# Binder mutations against a Roseovarius acetyltransferase

The target is a GNAT-family acetyltransferase from Roseovarius.

Target sequence: MSHFNIRPAAIDDHAVCTSLLSRSYRRLLAPCYSSAVLAEALPVITLAAPGGLGTGRYFLAEEGARILAVGGWSDISPFGRACPQGHAHIRHLACDPESLRQGIGGGILARMVQTAQASGIRVLHCLSPHNAGPFYVATGFEALGEVAMRLTPELDLPVIHMRHALV

Starting minibinder sequence: MAYEKDGKYYLSLYASPVGPSYKLDQPPEGNEWRLNYVGHTITARVEDEEILSVSVDGKEVPFDPDEDTYVDELIERAK

Predicted complex (target, then binder):
Amino acid sequence: MSHFNIRPAAIDDHAVCTSLLSRSYRRLLAPCYSSAVLAEALPVITLAAPGGLGTGRYFLAEEGARILAVGGWSDISPFGRACPQGHAHIRHLACDPESLRQGIGGGILARMVQTAQASGIRVLHCLSPHNAGPFYVATGFEALGEVAMRLTPELDLPVIHMRHALV
Amino acid sequence: MAYEKDGKYYLSLYASPVGPSYKLDQPPEGNEWRLNYVGHTITARVEDEEILSVSVDGKEVPFDPDEDTYVDELIERAK
Repeated sequence: MSHFNIRPAAIDDHAVCTSLLSRSYRRLLAPCYSSAVLAEALPVITLAAPGGLGTGRYFLAEEGARILAVGGWSDISPFGRACPQGHAHIRHLACDPESLRQGIGGGILARMVQTAQASGIRVLHCLSPHNAGPFYVATGFEALGEVAMRLTPELDLPVIHMRHALV
Repeated sequence: MAYEKDGKYYLSLYASPVGPSYKLDQPPEGNEWRLNYVGHTITARVEDEEILSVSVDGKEVPFDPDEDTYVDELIERAK
């Protein structure tokens, strides 16, 4: 029986969060994208947001000294623009690939939803790889359609735009 | 913006140079680019890859080409 605890992330968690993002995305995205696409995408998508960890909008799941998952939200889109009033985006939701448990990602997301609602957010968006769609659907997201995320002038990353109404 | 790439058609409601571009299920009909979205039809009137107006289920809604707009936001504007 696994026992994990969820807490707000702190600035001191930067190194462990960066390591977790790299391990998680490298393993879990490999089935969705060619190795060439992934090699170009990983450096762009594993950068931790500099101001995110101390804001109360990011959370870690831990079991003893191990960090099993991270996730946060922002009213700044992944593309650097303010989200519309009352909208926000999931940022950096990742679980350790060696600890893929059904309750961990859901627990992090519940804390993100709770804090987003308290901040006046009415809709939470995510840009999901295809293989994560079922997780988001199970937690209340609905798929809006396939989108191409242009990460560089030469690199599009196909994902599914999803949203979760919070009110 | 509205564009074609490798035989597929995309509609982007973002002014930013990077962002989501929604793939259409069928080619445009003349100047009308149709995106199906959770049971709604988003229709953009397009000239020279620029979106001139947007409607939701036949009702024109405010759209600012200089802002980043999510597609579900357009549905809320039509209510």

All structures were generated by a model and all binding effects predicted from them, with nothing measured.

## Y22H, E32R and S55E

Together, the binder mutations Y22H, E32R and S55E raised predicted affinity. The starting design had no reliable docked position, whereas the variant settled with H22, in its third strand, against target V147. R32 and E55, in other strands, made no lasting contact. The smaller ring may have fitted better, but its effect was not isolated. This variant became the running best.

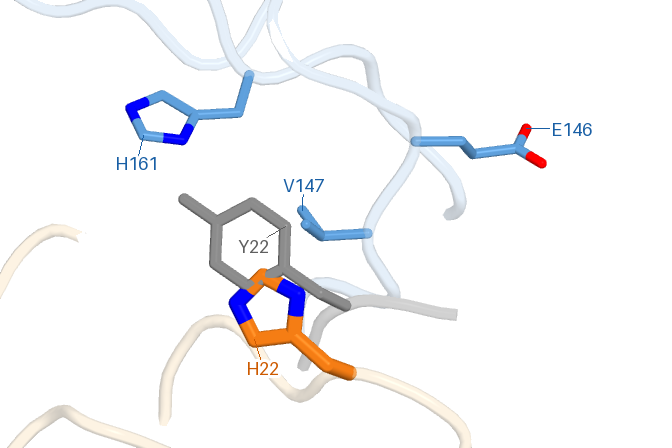
Y22H beside target E146, V147 and H161, with the old side chain gray, the new one orange and target residues blue. The close-ups each come from a single predicted structure, whose polar contacts are dashed; some don't hold up in repeat predictions, and the text doesn't count them.

## G19M

G19M was predicted to be deleterious. Binder G19, in the third strand, had formed a backbone hydrogen bond with target R150, and with methionine no dependable complex emerged. Glycine may have allowed a close approach that a side chain obstructed.

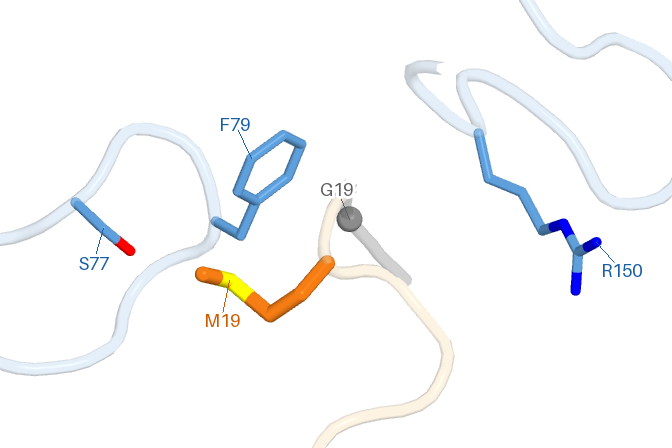
G19M with target S77, F79 and R150.

## Y14T, S21I and D72Q

Computed binding went down with Y14T, S21I and D72Q. In the running best, loop residue Y14 lay against target F79, strand residue S21 paired its backbone with target A148, and helix residue D72 formed a salt bridge with target R163. The variant's placement was uncertain, and the loss of an aromatic ring, a small hydroxyl side chain or a charge could each have contributed.

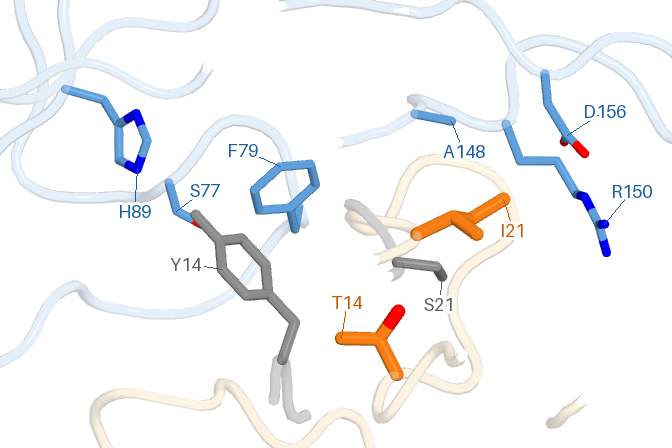
S21I and Y14T with target S77, F79, A148 and R150.

## Y10W and K79R

With Y10W and K79R, predicted affinity rose. Binder Y10, in the second strand, had made no persistent contact, but the larger tryptophan reached target A148. The binder's last residue stayed out of contact as either lysine or arginine, making W10 the likelier cause.

The binder also shifted. Its K23 gained packing and a backbone hydrogen bond with target E146, and its V38 met target R163, while Y70 lost a hydrogen bond to target H89. Both mutations were carried forward.

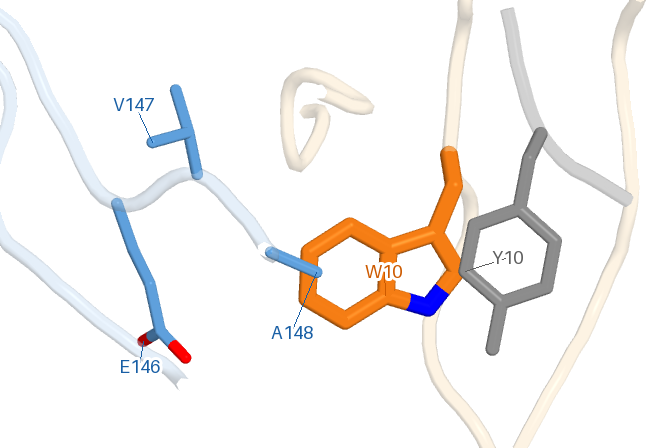
Y10W with target E146, V147 and A148.

## Y14V and Y70V

Predicted affinity fell sharply with Y14V and Y70V. Binder Y14 had rested on target F79, while Y70, also in a loop, had hydrogen-bonded to target S77 and lain against S77, C83 and P84. Valine is shorter and lacks both ring and hydroxyl. The variant could not be placed reliably, and neither mutation could be singled out.

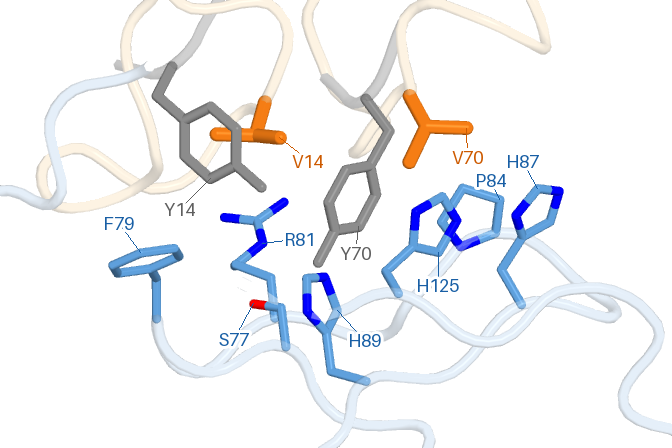
Y70V and Y14V with target S77, F79, R81 and P84.

## V18T and D72F

The pair V18T and D72F was predicted to be strongly deleterious. Either residue at binder position 18 only grazed target F79 and R150. At position 72, phenylalanine exchanged the salt bridge with target R163 and packing on H87 for contact with H125.

Binder Y37 gained contacts with target G145 and H161, but V38 came off target R163 and Y70 lost its packing on target S77. A bulky ring in this polar patch was the more plausible culprit.

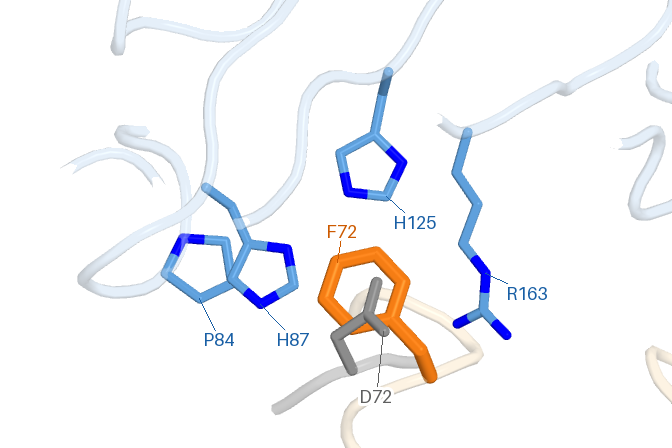
D72F with target P84, H87, H125 and R163.

## Y14W and S21N

Y14W and S21N sent computed binding far down. Binder Y14 had contacted target F79, and S21 had paired with the backbone of target A148. No credible complex remained. Both replacements were larger, so crowding at either site was possible even with an aromatic ring retained.

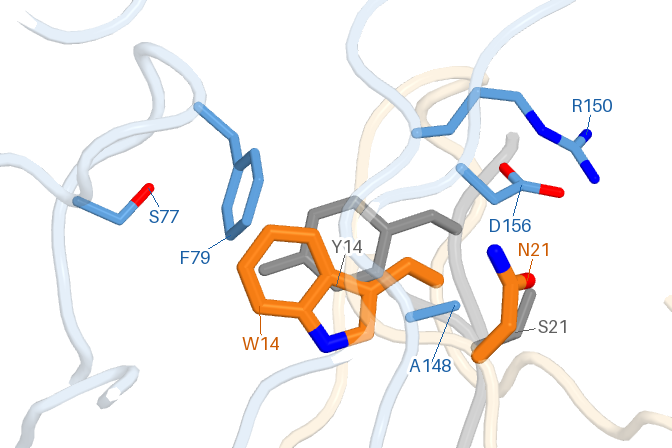
S21N and Y14W with target F79, A148 and R150.

## E73K

On its own, E73K caused a large fall in predicted affinity. Binder E73, in the helix, had lain against target P84, and the lysine variant had no well-defined position. Target R81 and R122 were nearby, so the charge reversal may have introduced repulsion.

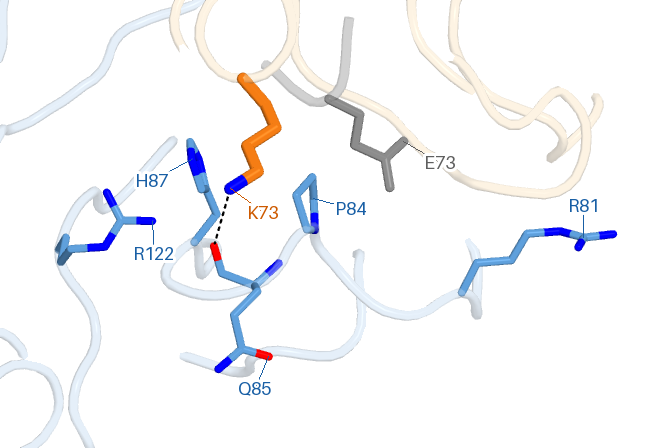
E73K with target R81, P84, H87 and R122.

## K23S, V38I and D72A

K23S, V38I and D72A were together predicted to be neutral. Binder S23 lost the lysine's contacts with target E146. Loop residue I38 only brushed the target, where valine had packed on L144 and R163. A72 gave up the salt bridge with target R163 and packing on H87.

The binder moved, losing contacts from Y37 and Y70, but its Y3, K5 and P20 made new ones with target R150, P153 and V147, respectively. These gains may have offset the losses. The running best was unchanged.

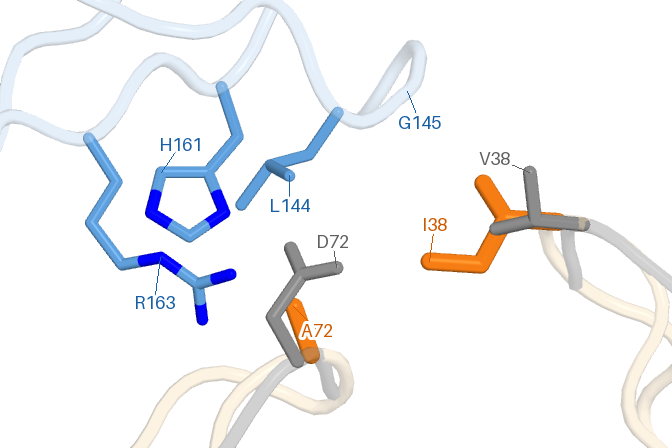
D72A and V38I with target L144, G145, H161 and R163, the old binder overlaid on the new pose.

## K8R and G19Y

Computed binding dropped steeply with K8R and G19Y. In the running best, strand residue K8 lightly touched target E146, and G19 skimmed target F79, A148 and R150. The variant lacked a convincing docked arrangement. Arginine kept the charge, so the added bulk at position 19 was more suspect, consistent with G19M.

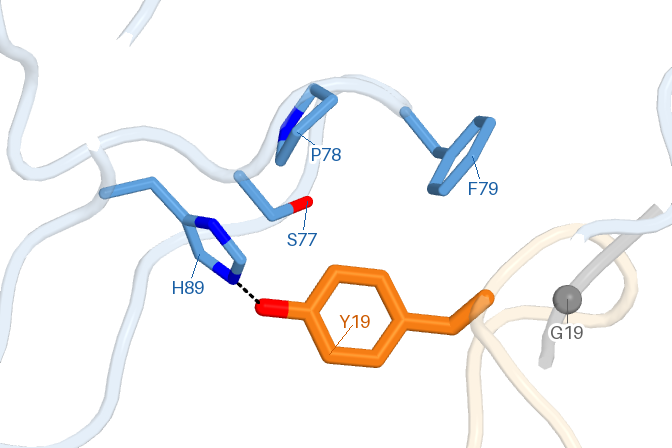
G19Y with target S77, P78, F79 and H89.

## N36D and V71I

N36D and V71I were predicted to be beneficial. Neither binder position, in the fourth strand and the helix respectively, held a contact before or after. Elsewhere, binder K8 gained a salt bridge with target E146, and the backbones of P17 and G19 gained hydrogen bonds to target R150. The effect was presumably indirect, and the contacts did not reveal its cause. The variant became the running best.

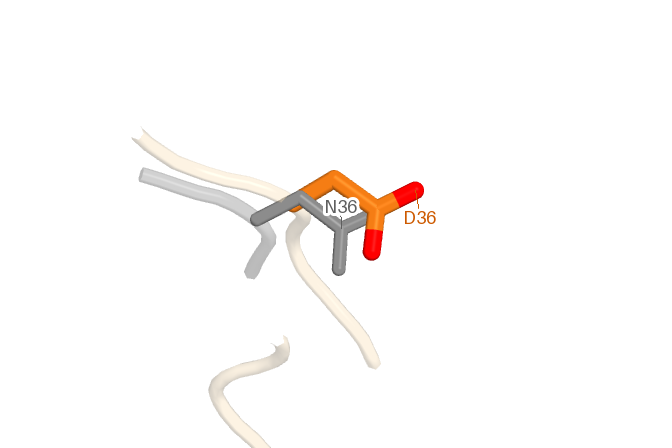
N36D, with no target residue close enough to be drawn.

## V18T, Y70K and E73I

Predicted affinity fell a long way with V18T, Y70K and E73I. Binder V18 had rested on target T152, Y70 had engaged target S77, C83 and P84, and E73 had touched that same proline. No reliable complex was found. Adding a base and removing an acid near target R81 may have been unfavorable, echoing E73K, though V18T could also have contributed.

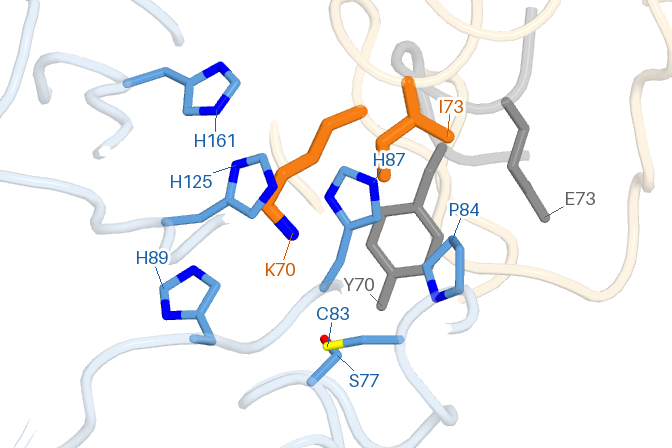
Y70K and E73I with target S77, C83, P84 and H87.

## P17H and D72S

Combining P17H with D72S was predicted to be highly deleterious. Binder loop residue 17 lost its backbone hydrogen bond to target R150, as did nearby G19. S72 only grazed target H87, where aspartate had packed. New contacts from binder P20 to target V147 and from Y70 to target R81 did not compensate. Proline's rigidity may have been holding the loop in a useful shape.

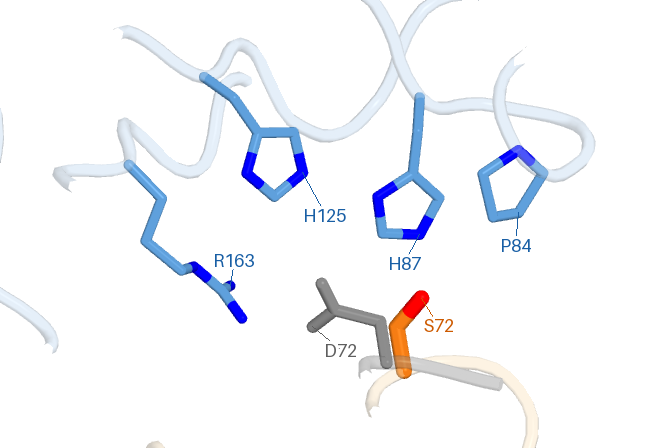
D72S with target P84, H87, H125 and R163.

## S21L and D72E

S21L and D72E lowered computed binding. Binder L21 kept the backbone pairing with target A148 and packed against it, but lacked serine's hydrogen bond to target R150. E72 touched target P84 as well as H87, and Y70 gained contacts with target R81 and A82.

However, binder K5 and K8 lost their salt bridges to target D156 and E146, and G19 lost its backbone pairing with target R150. The extra packing apparently mattered less than these polar links.

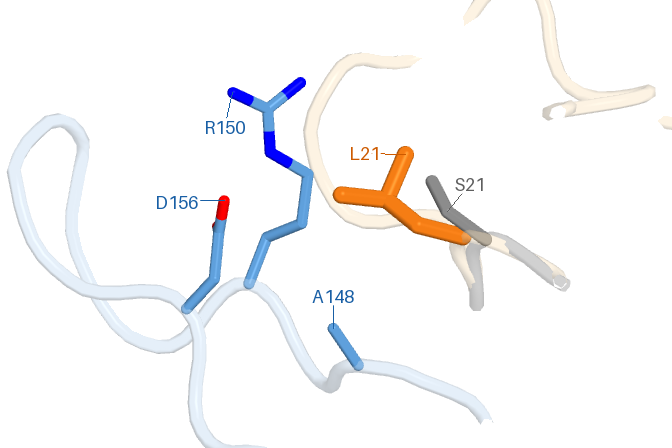
S21L with target A148, R150 and D156.

## K5L, G19N and D68E

A large drop in predicted affinity followed K5L, G19N and D68E. Binder K5, in the first strand, had formed a salt bridge with target D156, G19 had hydrogen-bonded to target R150, and loop residue D68 had brushed target R81. The variant's position was unresolved. Losing either the lysine's charge or the glycine's compactness could have explained this.

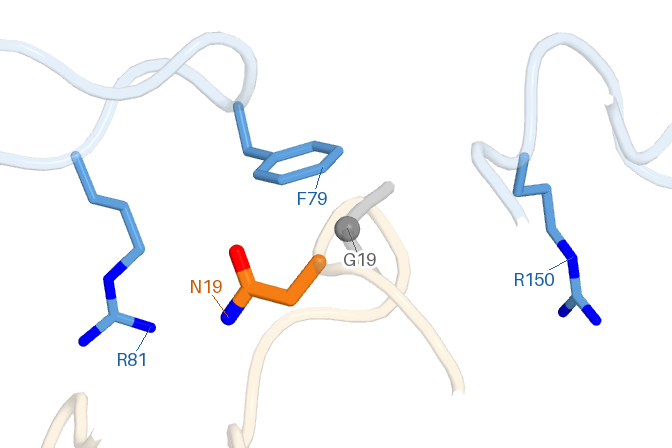
G19N with target F79, R81 and R150.

## Y70E

Y70E raised predicted affinity greatly. Binder residue 70 gave up its hydrogen bond to target S77 and packing on C83, keeping contact with P84. Binder M1 gained contact with target R150 and Y14 with target R81, while E73 left target P84.

Glutamate's charge may have suited the surroundings of target R81, although no salt bridge appeared. Valine and lysine, tried here alongside other mutations, offered no negative charge. Y70E was kept.

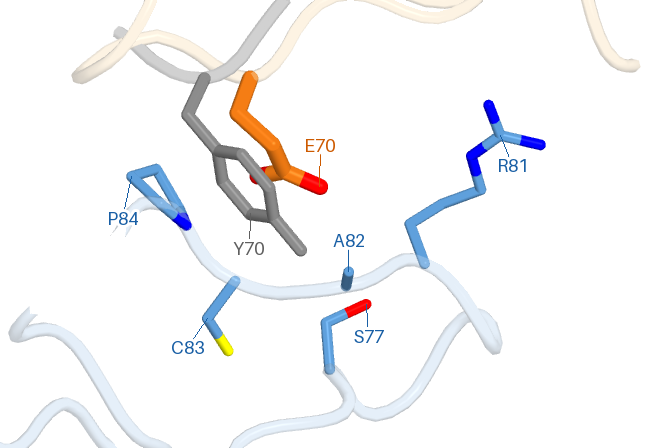
Y70E with target S77, R81, A82, C83 and P84.

## What the predictions favor

The best design overall carried Y10W, Y22H, E32R, N36D, S55E, Y70E, V71I and K79R. It had a confidently modelled interface and far higher predicted affinity than the start.

Final sequence: MAYEKDGKYWLSLYASPVGPSHKLDQPPEGNRWRLDYVGHTITARVEDEEILSVEVDGKEVPFDPDEDTEIDELIERAR

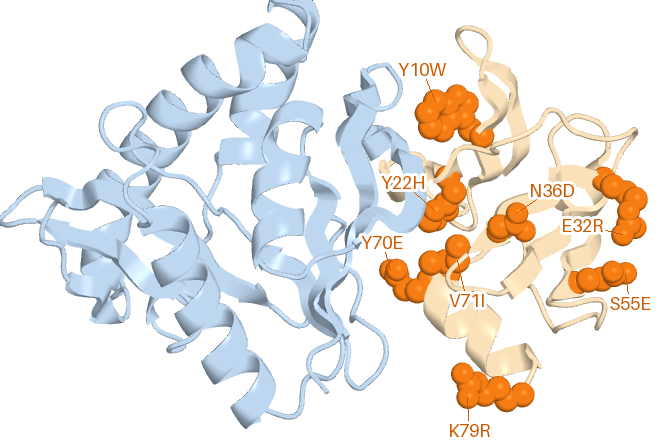
The final complex, with the target pale blue, the binder pale orange and side chains that differ from the start as orange spheres.

The predictions favor a binder strand paired with the target's backbone at E146, A148 and R150, here through K23, S21 and G19. Glycine suits binder position 19, and a small hydroxyl side chain appears to suit 21. Binder P17 and S12 add hydrogen bonds to target R150. Around this core, the models favor tryptophan at binder position 10 over target E146 to A148, tyrosine at 14 against target F79 and R81, and lysines at 5 and 8 opposite target D156 and E146. Binder Y37 and V38 cover target L144.

Near target R81, P84 and H87, the predictions favor acidic binder residues, most clearly glutamate at 70. They argue against lysine at 73, a side chain at 19 and, less directly, bulk at 21 or 72. Only G19M, E73K and Y70E were tested alone, so the other preferences remain tentative.